Side-chain swaps in a minibinder against PolC-type DNA polymerase III

The target is the PolC-type DNA polymerase III from Methanococcus, possibly a single domain of it.

Target sequence: MYVFLDTETTGLHPGQIAQLSYLVTDEDLNLKKVFNQYYSVDHMSRSAAKVHGLTMEILDELSNGMTFEDTVDEVREDLEDSVIIGHNISFDIRFLKAEFERLGPEYVPKDKFCTMFHFTPICKLPGQKRYKRPKLVELMEFLEQCPNEGLEFTKKAYGCSEVGFHDARYDTGILYLCYKKGVLMNHIKKD

Starting binder sequence: NDWEEEFPEIYAQLQNGLLNDLLEAGQRNGFSDDEVMTRLEEILDIEDRKEFLEKLKEFEKEVMQ

Predicted structure:
């Protein structure tokens, strides 16, 4: 199985996940499951909240008091035998490892795929001494992935009427569509 | 104002790869991952734009030498 994943977090230092969103697909990239969960957290850095807008008060409302522990068995099962795909996925994996470590046992992904790392030499964006790492929006532009198609896909997949700019659901939806386009255009080799 | 738009972009750059660079360089130069991330969180709390940019640049130099 493949899991396309994004998080909003309590900061850069691995603490807690504020929002976890992912899409589970089979090896032919057919969508099998969607997951989105907000979590109540014990802290929130001022800088992170400034960027994504998720204060502790807002998270308590959106999560209905749920924490990562409340979903840990479902999340562990979904991730266990899957390739974890994300844009700079090592960032998200550090937070997942921190959350799972508090609850045990240790989380070790089966395999990972970073669209940022993979597409840096392909996009060839001008940089200082080496190619610039593409932002997700720059990867979307390179692959000619329509943003409106991404927005409509995300709303339909997650069953939601609104998706904000700093919503992990939107980034996960765009990530999935970009990956599919990368396979179609022979930038990504599937097994 | 411009800082309200600029700050999220800098934060996104840290998330999108600059943090990874600092962690890798830090390991080679005697910084633990915890030290790097703690120092970055302290810098991110600086409200003044000029001081923030100066401290971030100084930290990058210190870690990447």
């Amino acid at each position: 199985m493949y899991v396309f994943l994004d998080t909003e977090t309590t900061g850069l230092h691995p603490g807690q996940i504020a929002q976890l969103s992912y899409l589970v697909t089979d090896e032919d990239l057919n969508l099998k499951k969607v997951f989105n969960q907000y979590y109540s957290v014990d802290h929130m850095s001022r800088s992170a909240a400034k960027v994504h807008g998720l204060t502790m008060e807002i998270l308590d409302e959106l999560s209905n008091g749920m924490t990562f522990e409340d979903t840990v068995d479902e999340v562990r099962e979904d991730l266990e035998d899957s390739v974890i795909i994300g844009h700079n996925i090592s960032f998200d994996i550090r937070f997942l490892k921190a959350e799972f470590e508090r609850l045990g046992p240790e989380y070790v992904p089966k395999d990972k795929f970073c669209t940022m790392f993979h597409f840096t030499p392909i996009c060839k964006l001008p940089g200082q001494k080496r190619y610039k790492r593409p932002k997700l929006v720059e990867l979307m532009e390179f692959l000619e992935q329509c943003p409106n198609e991404g927005l409509e896909f995300t709303k339909k997949a997650y069953g939601c009427s609104e998706v904000g700019f700093h919503d992990a659901r939107y980034d996960t939806g765009i990530l999935y569509l970009c990956y599919k386009k990368g396979v179609l255009m022979n930038h990504i080799k599937k097994d | 104002n411009d800082w309200e738009e600029e700050f999220p972009e800098i934060y996104a750059q840290l998330q999108n790869g600059l943090l990874n660079d600092l962690l890798e360089a830090g390991q080679r130069n005697g910084f633990s991952d915890d030290e790097v991330m703690t120092r970055l969180e302290e810098i991110l709390d600086i409200e003044d734009r000029k001081e923030f940019l100066e401290k971030l640049k100084e930290f990058e130099k210190e870690v990447m030498q």

All structures and changes in binding described here were computed, not measured.

The first trial, M37Y, improved predicted binding. Met37, in the binder's third helix, had rested against the target's His13 and Pro14. Tyrosine kept those contacts and also reached the target's Leu12, which suggests that a broad ring covered this loop more fully than a slender methionine. The variant became the parent sequence, the design on which further swaps were made.

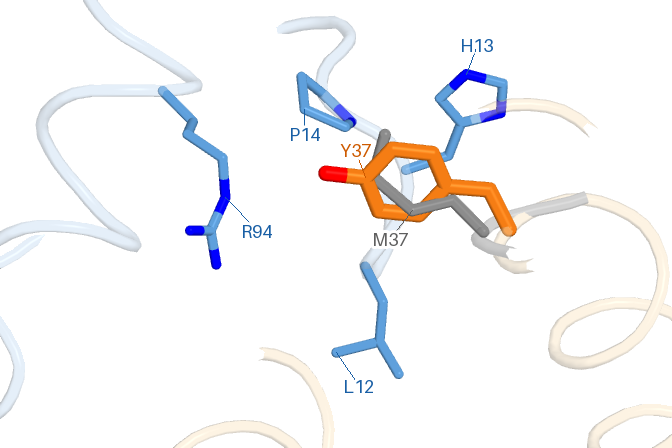
M37Y beside the target's Leu12, His13, Pro14 and Arg94, with the old side chain in gray, the new one in orange and target residues in blue. In every panel, a dashed line is a polar contact in that particular model; only those that persist from model to model count as bonds in the text.

With L14F, predicted binding was essentially unchanged. Leucine and phenylalanine at this first-helix position both lay against the target's Leu12. Elsewhere, binder Glu41 settled against the target's His13, while binder Phe7 lost the target's Val51. The larger hydrophobic group seemed to fit without adding anything, and Leu14 stayed.

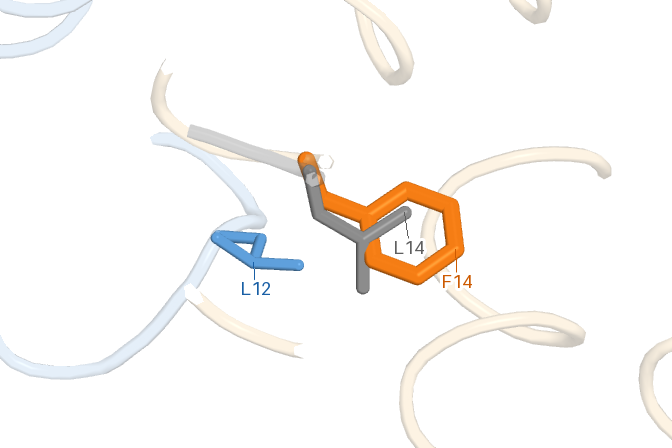
L14F with the target's Leu12.

F52L was neither favored nor disfavored by the calculation. Neither side chain at this fourth-helix position made lasting contact with the target. Binder Leu44 and Glu47 slipped away from the target's Leu12 and Arg46, respectively, at no evident cost. The parent sequence kept Phe52.

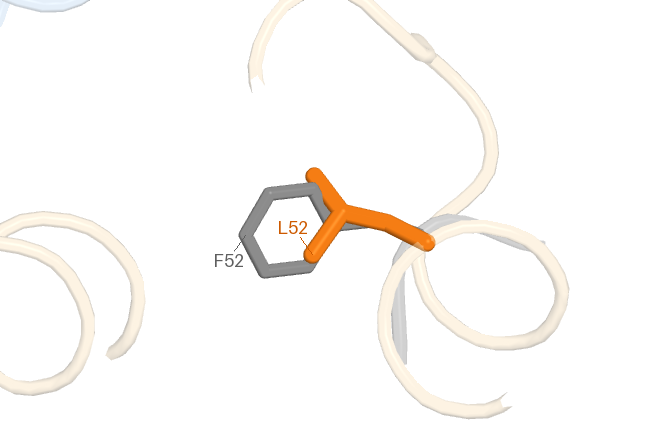
F52L, with no target residue near enough to be drawn.

E41D also left predicted binding about where it was. Glu41, in the binder's third helix, had hydrogen-bonded to the backbone of the target's Leu12 and His13. The shorter aspartate bonded to His13 alone, and binder Gln15 gained a contact with the target's Leu12. The full reach of glutamate was apparently dispensable, but the swap offered no advantage and was dropped.

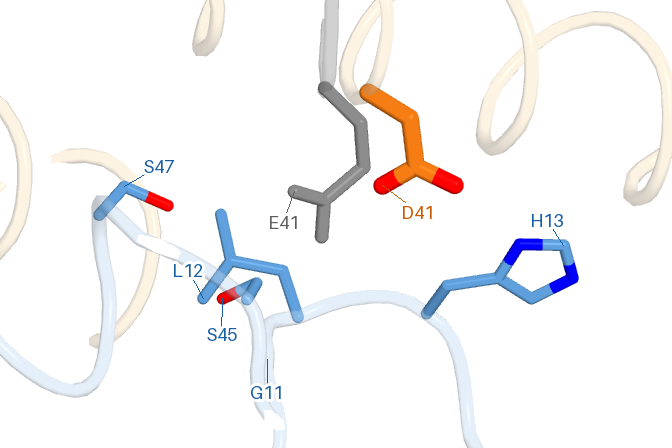
E41D among the target's Gly11, Leu12, His13, Ser45 and Ser47.

E9W was expected to reduce affinity. Glu9, in the binder's first helix, had formed a salt bridge with the target's Lys135. Tryptophan could only lean against that lysine, and binder Glu47 also lost touch with the target's Arg46. Nonpolar contact was probably a poor exchange for a pair of opposite charges, so Glu9 remained.

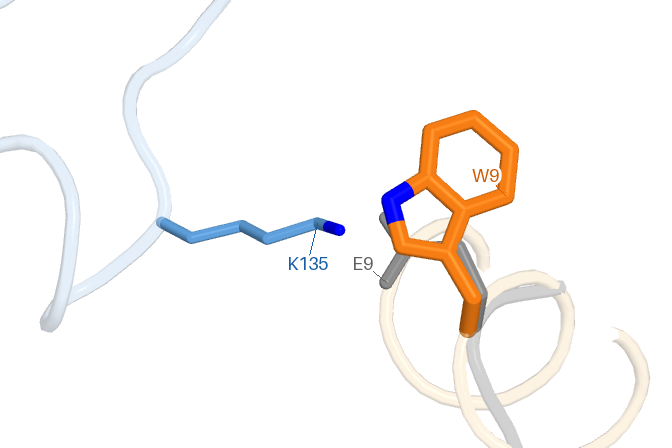
E9W with the target's Lys135.

Y37L was disfavored by the calculation. Whereas the binder's tyrosine had spanned the target's Leu12, His13 and Pro14, leucine met only His13. Across methionine, tyrosine and leucine, the widest coverage of this loop went with the best prediction, so reach and shape seemed to matter beyond hydrophobicity alone. Tyr37 was retained.

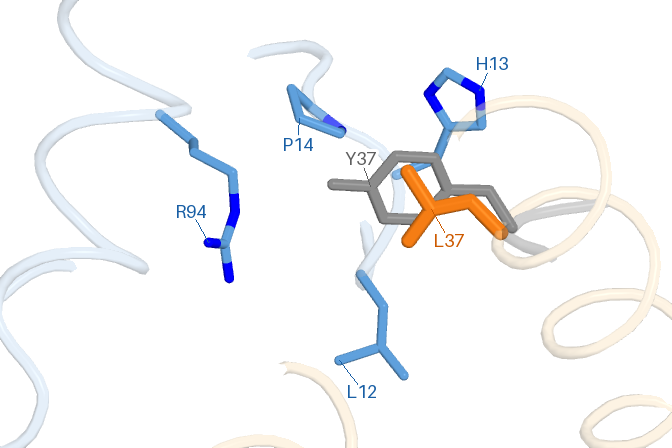
Y37L beside the target's Leu12, His13, Pro14 and Arg94.

Q15L made the design more likely to bind, by the model. Like glutamine, leucine at this first-helix position lay against the target's Phe91 and hydrogen-bonded through its backbone to the target's Asn88. Nearby, binder Leu19 gained contact with the target's Leu12, while binder Asn20 lost its hydrogen bond to the target's Arg94. A nonpolar side chain plausibly suited the greasy surface of Phe91 and Leu12 better than an amide did. The swap joined M37Y in the parent sequence.

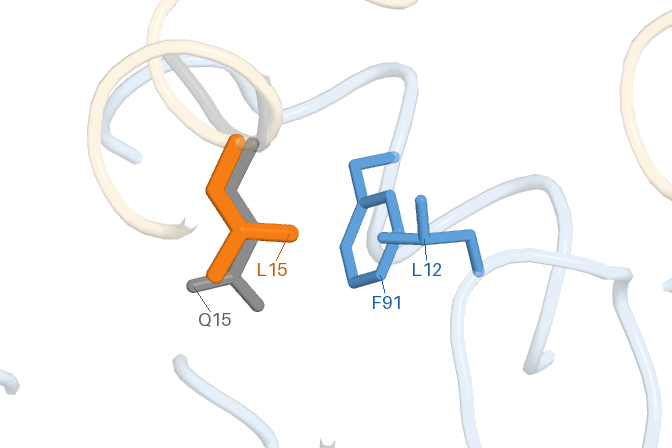
Q15L with the target's Leu12 and Phe91.

E60M made no appreciable difference to predicted binding. Position 60, in the binder's fourth helix, had no persistent contact with the target as either glutamate or methionine. Removing a charge away from the interface seemed to matter little, and the swap was set aside.

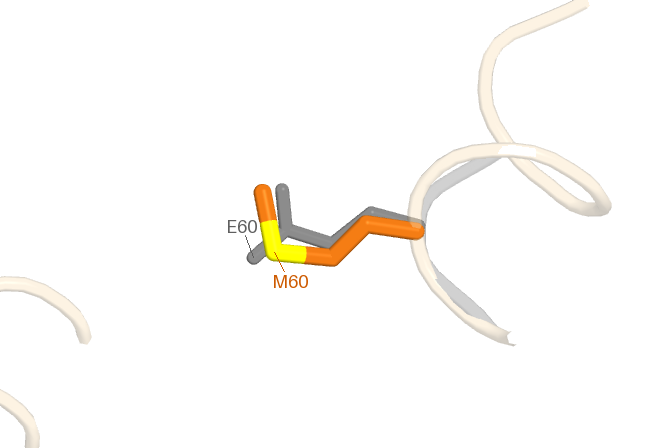
E60M, with no target residue within drawing range.

With Y11W, predicted binding was reduced. Tyr11, in the binder's first helix, had nestled against the target's Leu12, Ser47, Ala48 and Val51. Tryptophan kept all of these and added the target's Gly11, and binder Glu41 came to lie against the target's His13. However, binder Leu19 lost the target's Leu12, and binder Leu44 lost the target's Ser47. The bulkier ring may have won its extra contact by unsettling its neighbors. Tyr11 stayed.

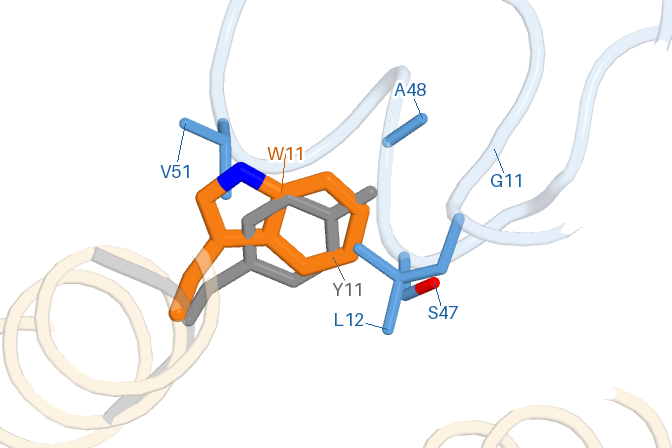
Y11W among the target's Gly11, Leu12, Ser47, Ala48 and Val51.

L40D was strongly disfavored by the calculation. Leu40, in the binder's third helix, had rested against the target's Leu12. With aspartate there, the binder could not be placed reliably on the target, so there were no new contacts to interpret. A charge in a hydrophobic setting may have disrupted the interface, the binder's own fold or both. The swap was discarded.

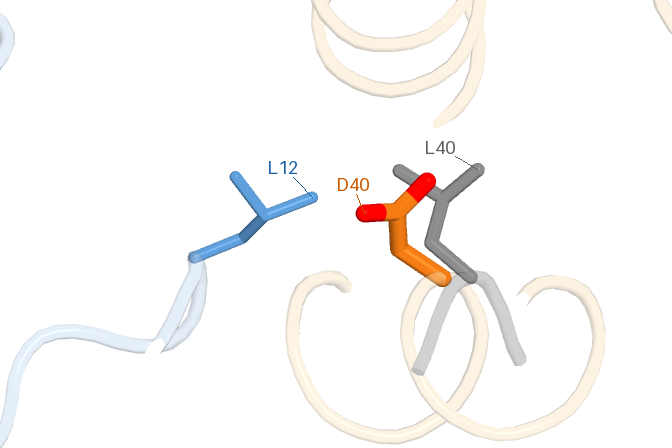
L40D with the target's Leu12, the variant laid onto the parent sequence's pose.

L14G left the design far less likely to bind, by the model. In this parent sequence, binder Leu14 only grazed the target's Leu12, yet the glycine variant had no dependable binding position. So faint a contact hardly explained the loss. Glycine removes the side chain and tends to destabilize helices, so the leucine, like the tolerated phenylalanine, may have supported the binder's structure. Leu14 was kept.

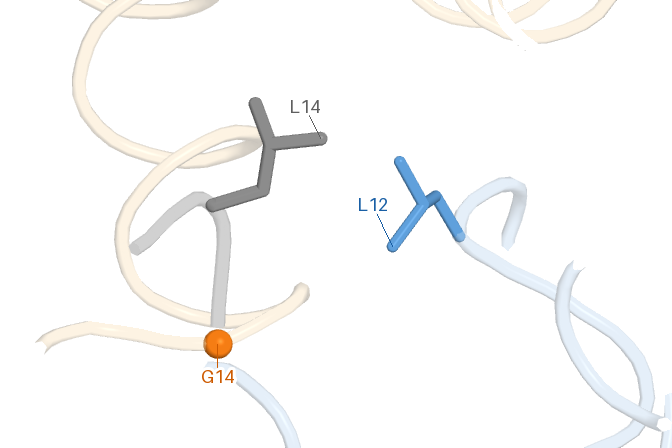
L14G with the target's Leu12, the variant overlaid on the parent sequence's pose.

After E41Q, predicted binding was about the same. Glutamine gave up the glutamate's hydrogen bonds to the backbone of the target's Leu12 and His13, and merely brushed the target's Ser45 and Ser47. The target's Leu12 gained binder Leu15 as a partner but lost binder Leu19. Binder Leu44 also left the target's Ser47, and binder Glu47 lost its salt bridge to the target's Arg46. As with aspartate, the original bonds at position 41 appeared inessential. The parent sequence was not changed.

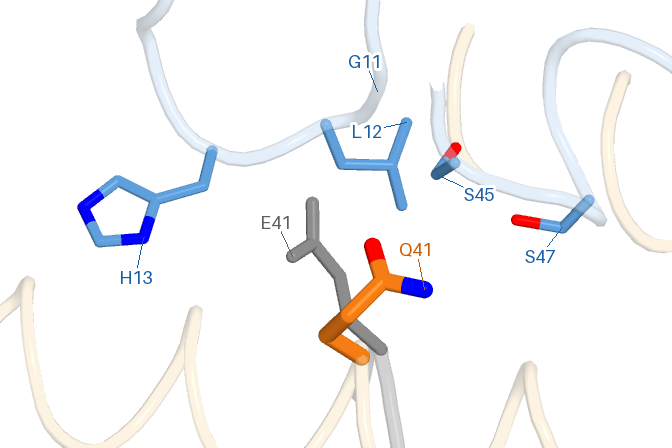
E41Q among the target's Gly11, Leu12, His13, Ser45 and Ser47.

L14I was expected to reduce affinity. Isoleucine, like leucine, only skimmed the target's Leu12. Binder Leu15 and Glu41 moved against that residue, Glu41 also against the target's His13, while binder Leu19 drew away from Leu12. These shifts did not clearly account for the result. Isoleucine branches close to the backbone and may have fitted the helix less well than leucine or phenylalanine. It was not adopted.

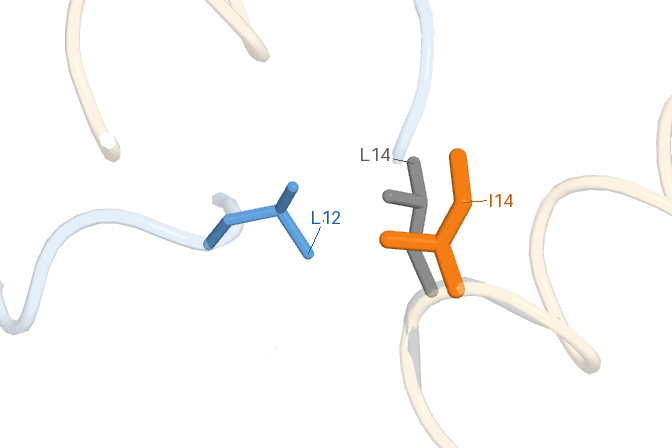
L14I with the target's Leu12.

P8K was expected to enhance affinity. Pro8, in the binder's first helix, had been in marginal contact with the target's Val51, and lysine was just as lightly in touch with the target's Lys50 and Val51. These contacts explained little. Proline lacks the backbone NH used in helical hydrogen bonding, so replacing it may have let the helix present its neighboring side chains better. The swap was carried into the parent sequence alongside M37Y and Q15L.

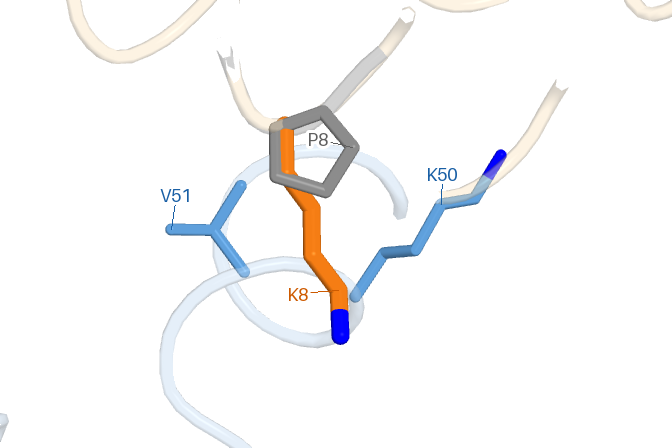
P8K with the target's Lys50 and Val51.

L40E sharply reduced predicted binding. Binder Leu40 now lay only at the fringe of the target's Leu12, but the glutamate variant gave no trustworthy arrangement of the complex. Both acids had thus fared badly, which pointed to charge or lost hydrophobic bulk more than to length. With so little direct contact, the leucine may have mattered mainly within the binder. It stayed in place.

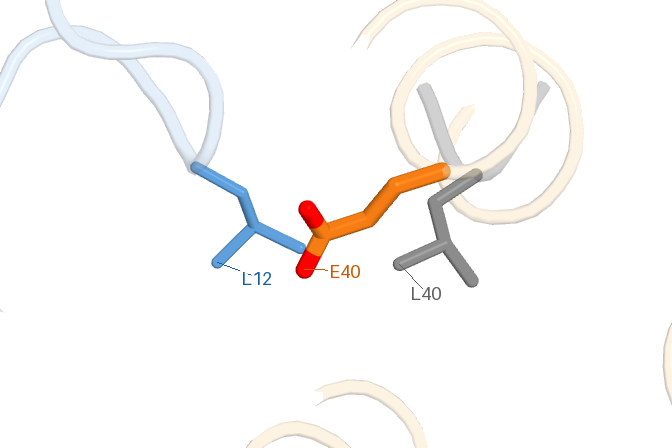
L40E with the target's Leu12, the variant superimposed on the parent sequence's pose.

E41Y made the design less likely to bind, by the model. Tyrosine preserved the hydrogen bonds to the backbone of the target's Leu12 and His13 and also lay against His13. Around it, binder Asn20 exchanged the target's Ser90 for Arg94, binder Tyr37 lost a hydrogen bond to that arginine, and binder Leu44 left the target's Leu12, although binder Phe7 regained the target's Val51. Since aspartate and glutamine were tolerated, the ring's bulk was the likelier problem. Glu41 was kept.

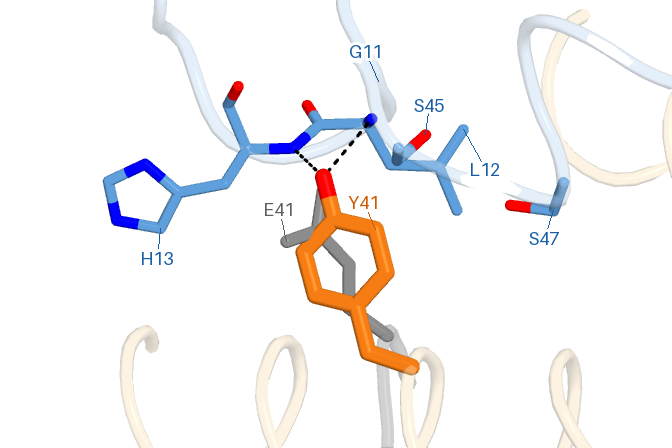
E41Y among the target's Gly11, Leu12, His13, Ser45 and Ser47.

L23F was disfavored by the calculation. Leu23, in the binder's second helix, had just reached the target's Arg94. Phenylalanine pressed against it, and binder Glu24 gained a salt bridge to the target's Arg130. Meanwhile, the hydrogen bonds from binder Tyr37 to Arg94 and from binder Asn20 to the target's Ser90 disappeared, as did the contact between binder Leu19 and the target's Leu12. The ring may have crowded a region that already fitted well, and Leu23 remained.

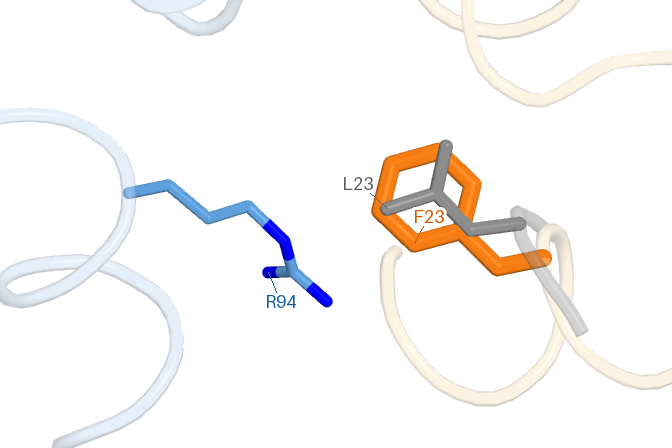
L23F with the target's Arg94.

L18D left predicted binding essentially unchanged. Leu18, in the binder's second helix, had no regular partner on the target, whereas aspartate formed a salt bridge with the target's Arg133. Binder Asn20 lost its bond to the target's Ser90, and binder Leu44 lost the target's Ser47. Those losses may have offset the gain, or the bridge may have added little because binder Asp21 already paired with that arginine. The swap was not kept.

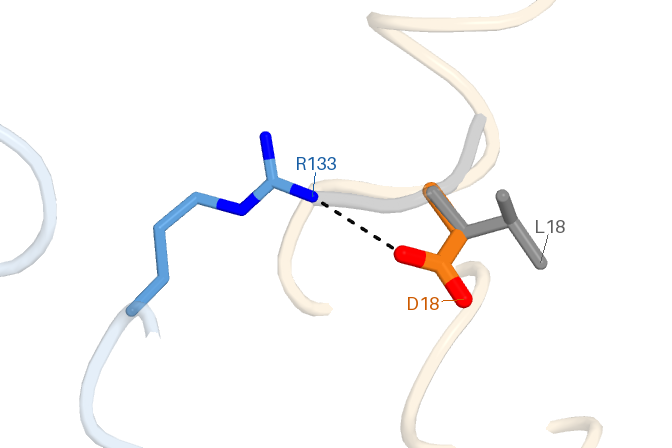
L18D with the target's Arg133.

The best design overall carried P8K, Q15L and M37Y. It was far more likely to bind than the starting design, by the model, and its interface was predicted with confidence.

Final binder sequence: NDWEEEFKEIYAQLLNGLLNDLLEAGQRNGFSDDEVYTRLEEILDIEDRKEFLEKLKEFEKEVMQ

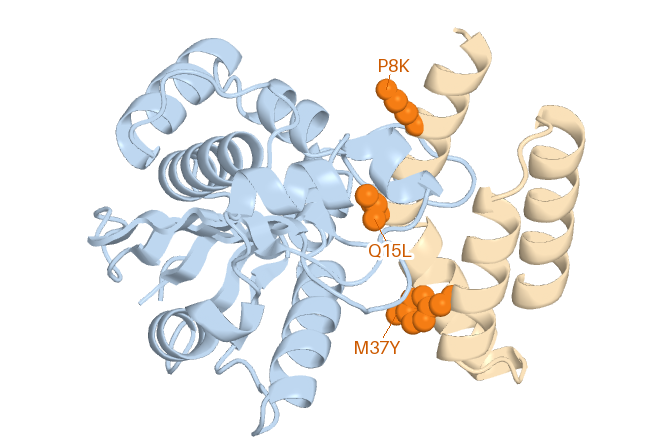
The whole final complex, with the target in pale blue, the binder in pale orange and the side chains that differ from the start as orange spheres.

For this target, the predictions favored a well-fitted hydrophobic surface around its Leu12, supplied by binder Tyr11, Leu15, Leu19, Tyr37 and Leu44. Tyrosine was preferred to tryptophan at position 11, against the target's Ser47, Ala48 and Val51. Leucine was preferred to glutamine at position 15, beside the target's Phe91. At position 37, tyrosine did best, covering the target's Leu12, His13 and Pro14 and, in the final design, hydrogen-bonding to Arg94.

Around this surface, the modelled interface was polar. An acid at binder position 9 was favored over tryptophan opposite the target's Lys135. Binder Asp21 paired with the target's Arg130 and Arg133, Glu47 with the target's Arg46, and Asp34 with the target's His13. Binder Asn16 bonded to the target's His87 and the backbone of Arg133 and Pro134, and Asn20 to the target's Asn88 and Ser90. Of these polar positions, only 9 was tested by a swap. Binder position 41 accepted glutamate, aspartate or glutamine.

The predictions also favored residues that probably supported the binder's shape: lysine over proline at position 8, leucine or phenylalanine at 14, and leucine at 40. They argued most strongly against acids at 40 and glycine at 14, and also against isoleucine at 14, leucine at 37 and larger rings at 11, 23 and 41, where extra contact with the target came with losses elsewhere.